# Substitutions in a minibinder against UmoC

The starting design was a 73-residue minibinder that rested two helices against a largely helical surface of its target, UmoC.

Target sequence: MKELLLTTLCLLSLPAIAMTEKAEQETANALVSGDYQQLRNVAYGMETGSFGHDHNPIAACALRRVILLVNSDKVDMTDFNNEAIACRKIEVTDNQQAWETAFTIAKSISATKKK

Starting binder: DDDDDEENDKKALEYMPYGRALMSKVLKKLGDKKLVKKVFKYIPQAVEAILDGDDEALAELEEKLANIEKMVN

In silico complex, binder last:
Amino acid sequence: MKELLLTTLCLLSLPAIAMTEKAEQETANALVSGDYQQLRNVAYGMETGSFGHDHNPIAACALRRVILLVNSDKVDMTDFNNEAIACRKIEVTDNQQAWETAFTIAKSISATKKK
Amino acid sequence: DDDDDEENDKKALEYMPYGRALMSKVLKKLGDKKLVKKVFKYIPQAVEAILDGDDEALAELEEKLANIEKMVN
């Protein structure tokens, strides 16, 4: 019982909160702005587990799709290829979830621009 | 109420994988990057039209998408 309590206290005091907070802030900023480069940076971080992001290939695929949907006047074949690469890394059964996530994010970006 | 919103969301969601598949067909069969970019623009507009209940805008976009489909089918 004492060892479980000490383990719990150590987990609560770990600096992991600070690392996830920075990545969370960068993700929130990208989702609020819908900015082409910010979305690409977050998608890369989630695809690779870099820059304080957890490795999350479903979210990375979803964000590549968001980029195509909300930045259509800026995207080119590189963005098309990046979506294909990221979304090929997820299971076929997860493909629908990646579309649903992308839809939710694109809707949120549109609502923010309308205010 | 909420049922109507969820039904519209599901309908709008279906256009996204459709548009992705159409973009791939256009690129593969025609190699036309400008036409791929048109599909990029039409799909978000169709999604918005569905969510707004703008049947006239949706019908126009569906006609444009159908014309593109004829080019690759």

On binder helix 1, Ala12, Leu13, Met16 and Pro17 covered the target's Trp99 and Phe103, flanked by salt bridges from Asp9 and Arg20. Helix 2 contributed Phe40, Pro44 and Leu51. Below, residues numbered 65 or higher are the target's, and all others are the binder's.

All structures and effects on binding were computed, not measured. Each mutant was made from and compared with the best design so far, called the reference.

## 1. A12M and L51W

Binder residues Ala12 and Leu51 both lay against the target's Phe103. Enlarging them together was disfavored by the calculation. No reliable pose emerged, so crowding around Phe103 was only a possible explanation.

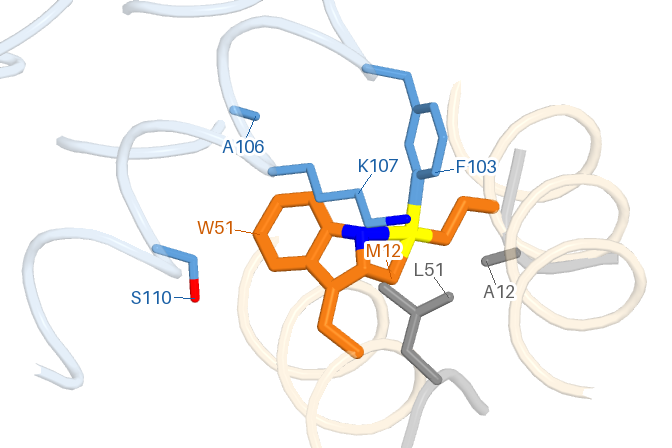
L51W and A12M near Phe103, Ala106, Lys107 and Ser110, with old side chains gray, new ones orange and target residues blue. Dashes in these pictures mark polar contacts in a single prediction; the discussion ignores those that don't recur across predictions.

## 2. K33F and P44F

Lys33 had no consistent partner, while Pro44 touched the target's Leu69. The predicted effect was strongly positive, and this mutant became the reference. Phe33 lay against Val75, Asp76 and Met77, and Phe44 spanned Leu69, Val70 and Ala106. Both rings probably buried more nonpolar surface, and removing proline may have steadied helix 2, but their contributions were not separated.

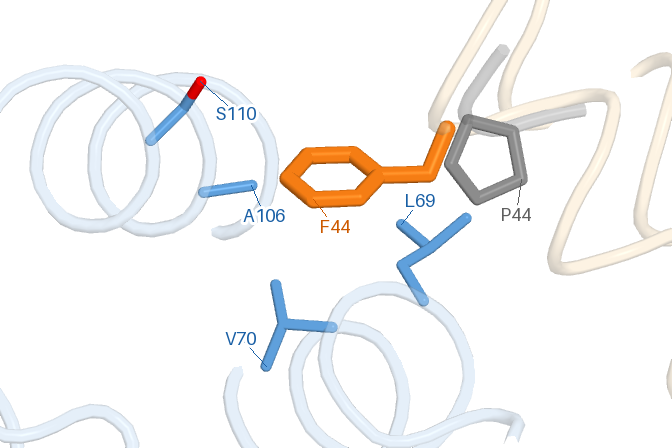
P44F beside target Leu69, Val70, Ala106 and Ser110.

## 3. M23A

Met23 rested on the target's Phe80. With alanine there, the modelled interaction got stronger, and M23A joined K33F and P44F in the reference. Ala23 only grazed Phe80, but the binder's Val36 and Phe40 now reached it, suggesting that methionine had obstructed helix 2.

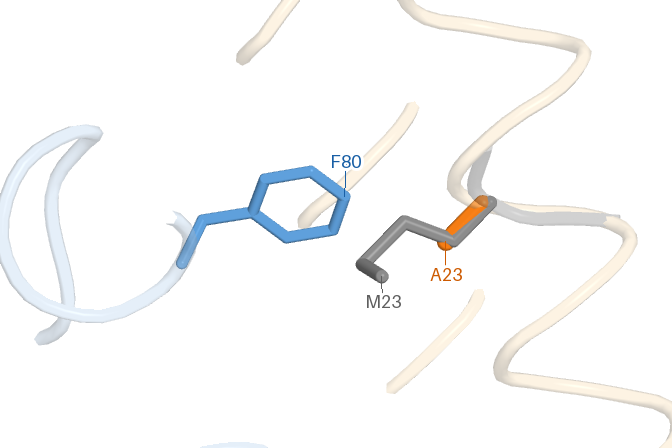
M23A beside target Phe80.

## 4. D9A and E48Y

Asp9 touched the target's Phe103 and formed a salt bridge with Lys107, while Glu48 hydrogen-bonded to Ser110. The pair was predicted to be very harmful, and the binder could not be placed with confidence. Losing polar contacts or adding a bulky ring could have been responsible.

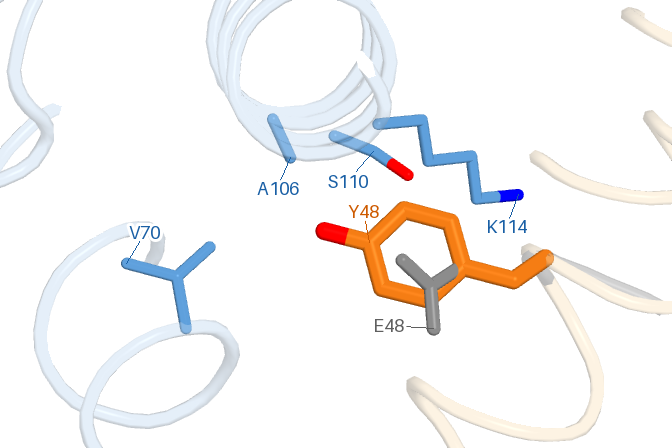
E48Y, laid onto the reference pose, near target Val70, Ala106, Ser110 and Lys114.

## 5. M16F

Met16 sat among the target's Leu69, Trp99, Ala102 and Phe103. Phenylalanine was predicted to be harmless but no better, so the reference stood. The ring kept those partners and added Ala106, while the binder's Leu51 lost Phe103, perhaps cancelling the gain.

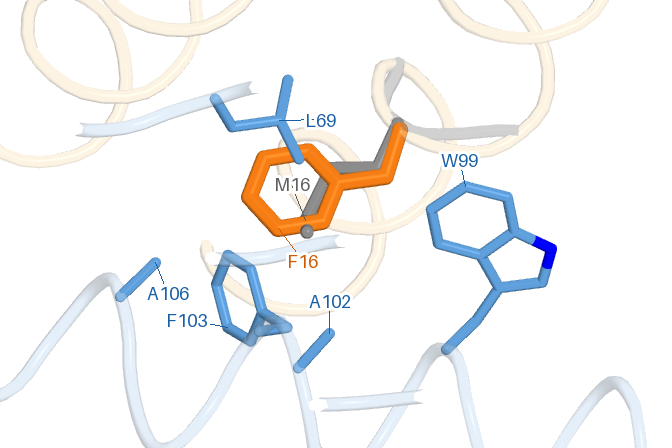
M16F among target Leu69, Trp99, Ala102, Phe103 and Ala106.

## 6. M16D and K37H

Met16 occupied that same nonpolar pocket, and Lys37 hydrogen-bonded to the target backbone at Asp73. The calculation strongly disfavored this mutant and gave no dependable pose. Burying a charged aspartate was a likely cost, although K37H may have contributed.

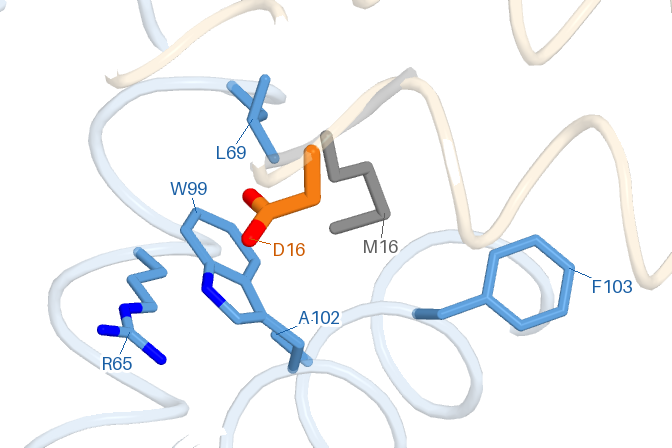
M16D, laid onto the reference pose, near target Arg65, Leu69, Trp99 and Phe103.

## 7. M16H

Here Met16, between the target's Leu69 and Trp99, was replaced alone. The predicted effect was neutral. His16 kept these two neighbors, lost Ala102 and Phe103, and hydrogen-bonded to the backbone of Arg65. That bond may have compensated for the reduced packing.

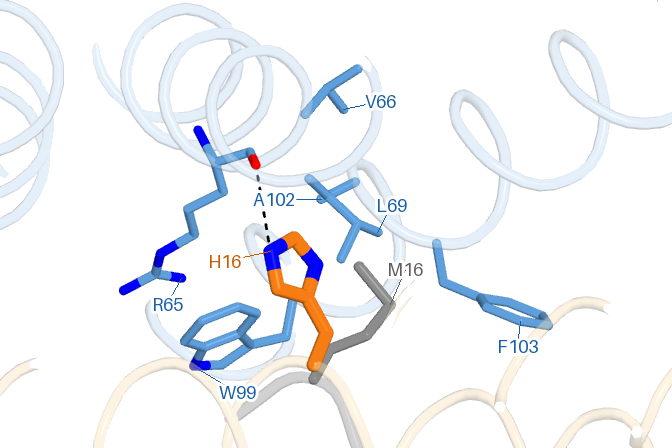
M16H among target Arg65, Leu69, Trp99 and Phe103.

## 8. A12L and E48T

Ala12 touched the target's Phe103, and Glu48 both lay against and hydrogen-bonded to Ser110. The modelled interaction got weaker. Leu12 still met Phe103 and Thr48 kept the hydrogen bond, but the binder's Val47 and Leu51 lost Phe103. Bulk at position 12 may have displaced them, consistent with mutant 1, though neither mutant isolated that position.

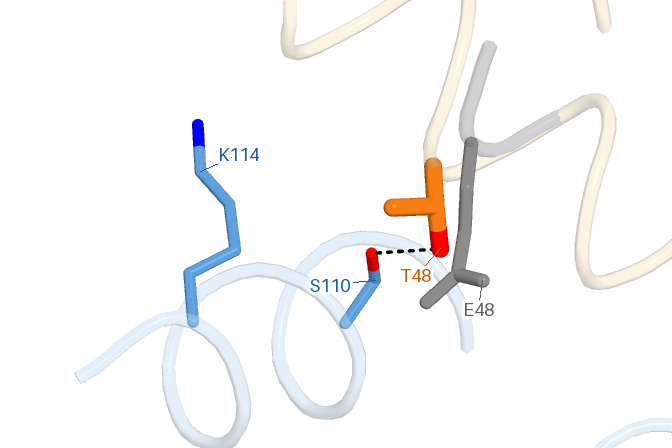
E48T beside target Ser110 and Lys114.

## 9. L27K and F44Y

Leu27 contacted the target's Met77 and Phe80, while Phe44 covered Leu69, Val70 and Ala106. The calculation had no clear preference between mutant and reference. Both new residues kept these contacts, and Tyr44 added a hydrogen bond to the Ala106 backbone. Lysine's hydrocarbon stem apparently stood in for leucine.

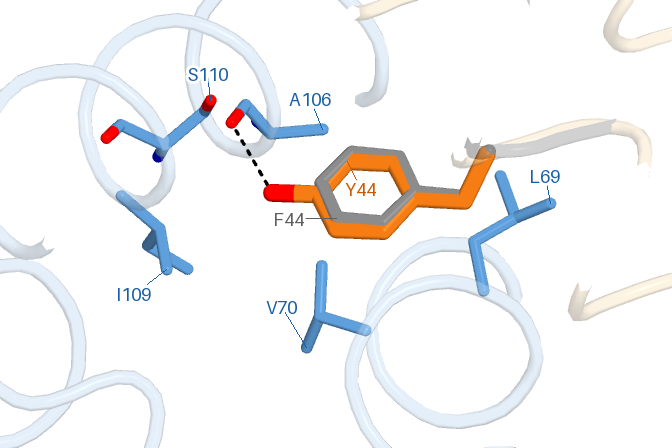
F44Y near target Leu69, Val70, Ala106, Ile109 and Ser110.

## 10. R20Q

Arg20 formed a salt bridge with the target's Glu83 and leaned on Phe80 and Trp99. Predicted binding was essentially unchanged. Gln20 hydrogen-bonded to Glu83 and still touched Trp99, suggesting that a neutral donor sufficed.

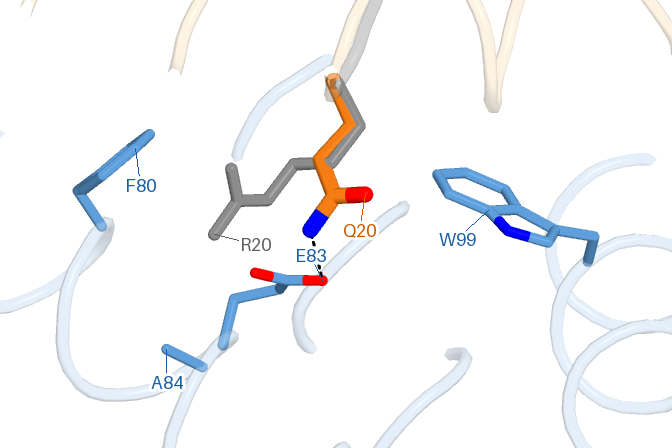
R20Q near target Phe80, Glu83, Ala84 and Trp99.

## 11. D9Q and F44W

Asp9 paired with the target's Lys107, and Phe44 lay across Leu69, Val70 and Ala106. Together the substitutions were predicted to be harmless, without improving on the reference. Gln9 hydrogen-bonded to Lys107. Trp44 gave up Val70 but reached Phe103 and Lys107 and hydrogen-bonded to Ser110, so gains plausibly balanced losses.

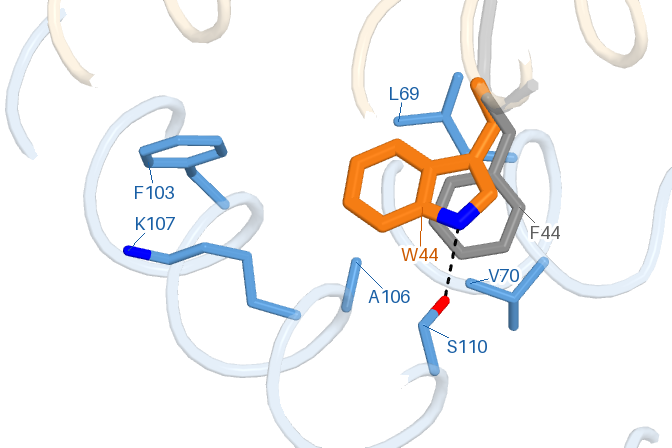
F44W among target Leu69, Val70, Phe103, Ala106, Lys107 and Ser110.

## 12. D9Q and K41T

Asp9 engaged the target's Phe103 and Lys107, whereas Lys41 only brushed Ser72. The predicted effect was strongly negative. Gln9 had no stable partner, and Thr41 remained marginal. Because D9Q had been tolerated alongside F44W, these contacts did not fully explain the loss.

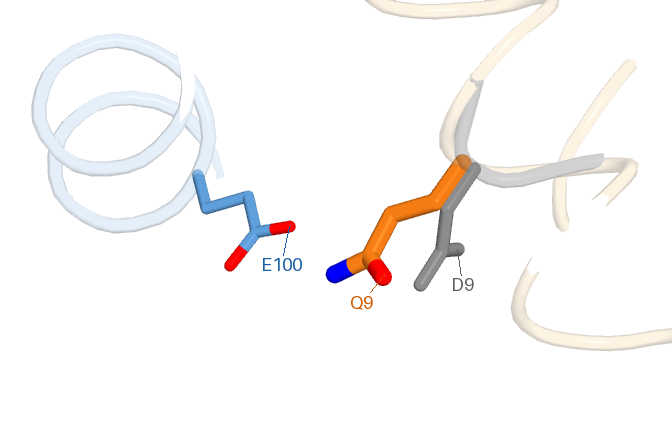
D9Q near target Glu100, with the old binder laid onto the new pose.

## 13. F44I

Phe44 bridged the target's Leu69, Val70 and Ala106. With isoleucine, the modelled interaction stayed about as strong. Ile44 retained only Leu69, implying that an aromatic ring was not essential here.

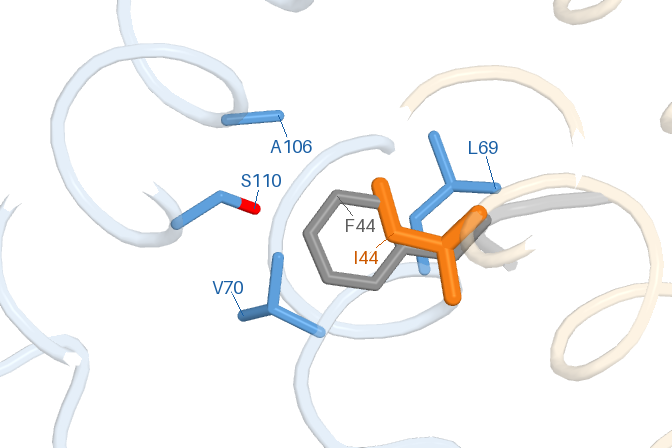
F44I near target Leu69, Val70, Ala106 and Ser110.

## 14. P17K and R20P

Pro17 and Arg20 both touched the target's Trp99, and Arg20 also engaged Phe80 and Glu83. This combination was predicted to be harmful. Both new residues still met Trp99, and Lys17 hydrogen-bonded to Gln96, but Pro20 lost Phe80 and Glu83. Unlike glutamine, proline could not donate a hydrogen bond, and it may also have distorted helix 1.

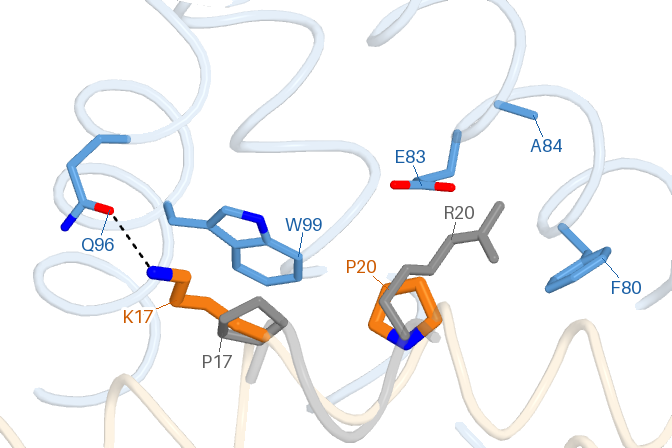
R20P and P17K near target Phe80, Glu83, Gln96 and Trp99.

## 15. L13H and F44W

Leu13 lay on the target's Trp99, Glu100 and Phe103, and Phe44 on Leu69, Val70 and Ala106. The calculation disfavored the mutant. Both positions kept their partners, with new hydrogen bonds from His13 to the Glu100 backbone and from Trp44 to Ser110. Since Trp44 had been tolerated in mutant 11, polar histidine in place of leucine was the likelier cause.

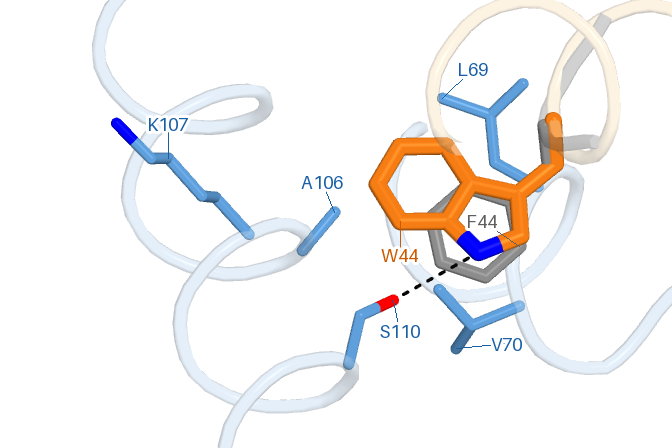
F44W near target Leu69, Val70, Ala106, Lys107 and Ser110.

## 16. F33K and F44G

Phe33 covered the target's Val75, Asp76, Met77 and Phe80, while Phe44 met Leu69, Val70 and Ala106. The modelled interaction got much weaker. Lys33 retained only Met77, and Gly44 scarcely reached Leu69. Helix 2 had probably lost too much nonpolar packing, and glycine may also have loosened it.

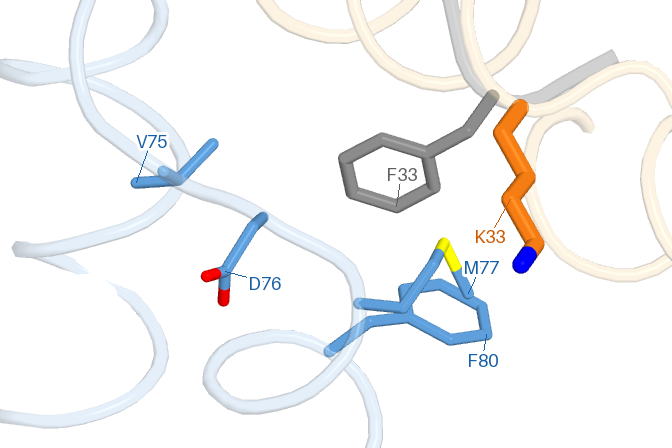
F33K beside target Val75, Asp76, Met77 and Phe80.

## What UmoC wants from a binder

The best design was mutant 3, carrying M23A, K33F and P44F. It was strongly favored over the start by the calculation, and its interface was predicted with confidence.

Final binder: DDDDDEENDKKALEYMPYGRALASKVLKKLGDFKLVKKVFKYIFQAVEAILDGDDEALAELEEKLANIEKMVN

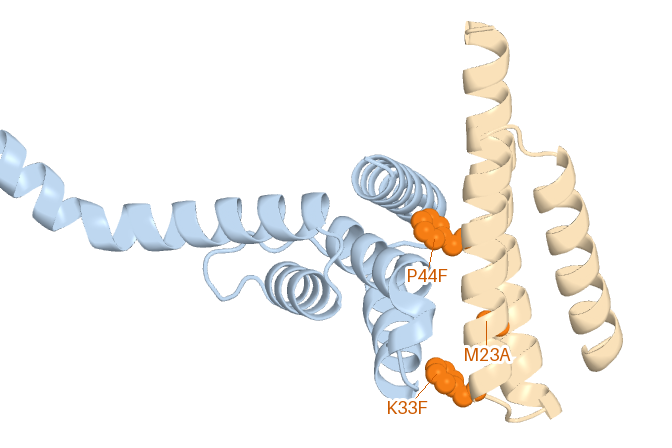
The final complex, with UmoC pale blue, the binder pale orange and the side chains changed by M23A, K33F and P44F as orange spheres.

On helix 1, the predictions favored close packing around the target's Trp99 and Phe103, using a small residue at binder position 12, leucine at 13, and methionine, phenylalanine or histidine at 16. On helix 2, they favored phenylalanine at 33 against the target's Val75 to Phe80 stretch, together with a sizeable hydrophobic residue at 44 against Leu69. Alanine at 23 appeared to leave room for Val36 and Phe40 to reach Phe80.

Around this core, the favored design offered polar partners at 9, 20 and 48 to the target's Lys107, Glu83 and Ser110, with glutamine serving as well as arginine at 20. The predictions argued against bulk at 12 and 51, histidine at 13, aspartate at 16, proline at 20, and stripping the packing from 33 and 44, although each of these warnings rested on paired substitutions.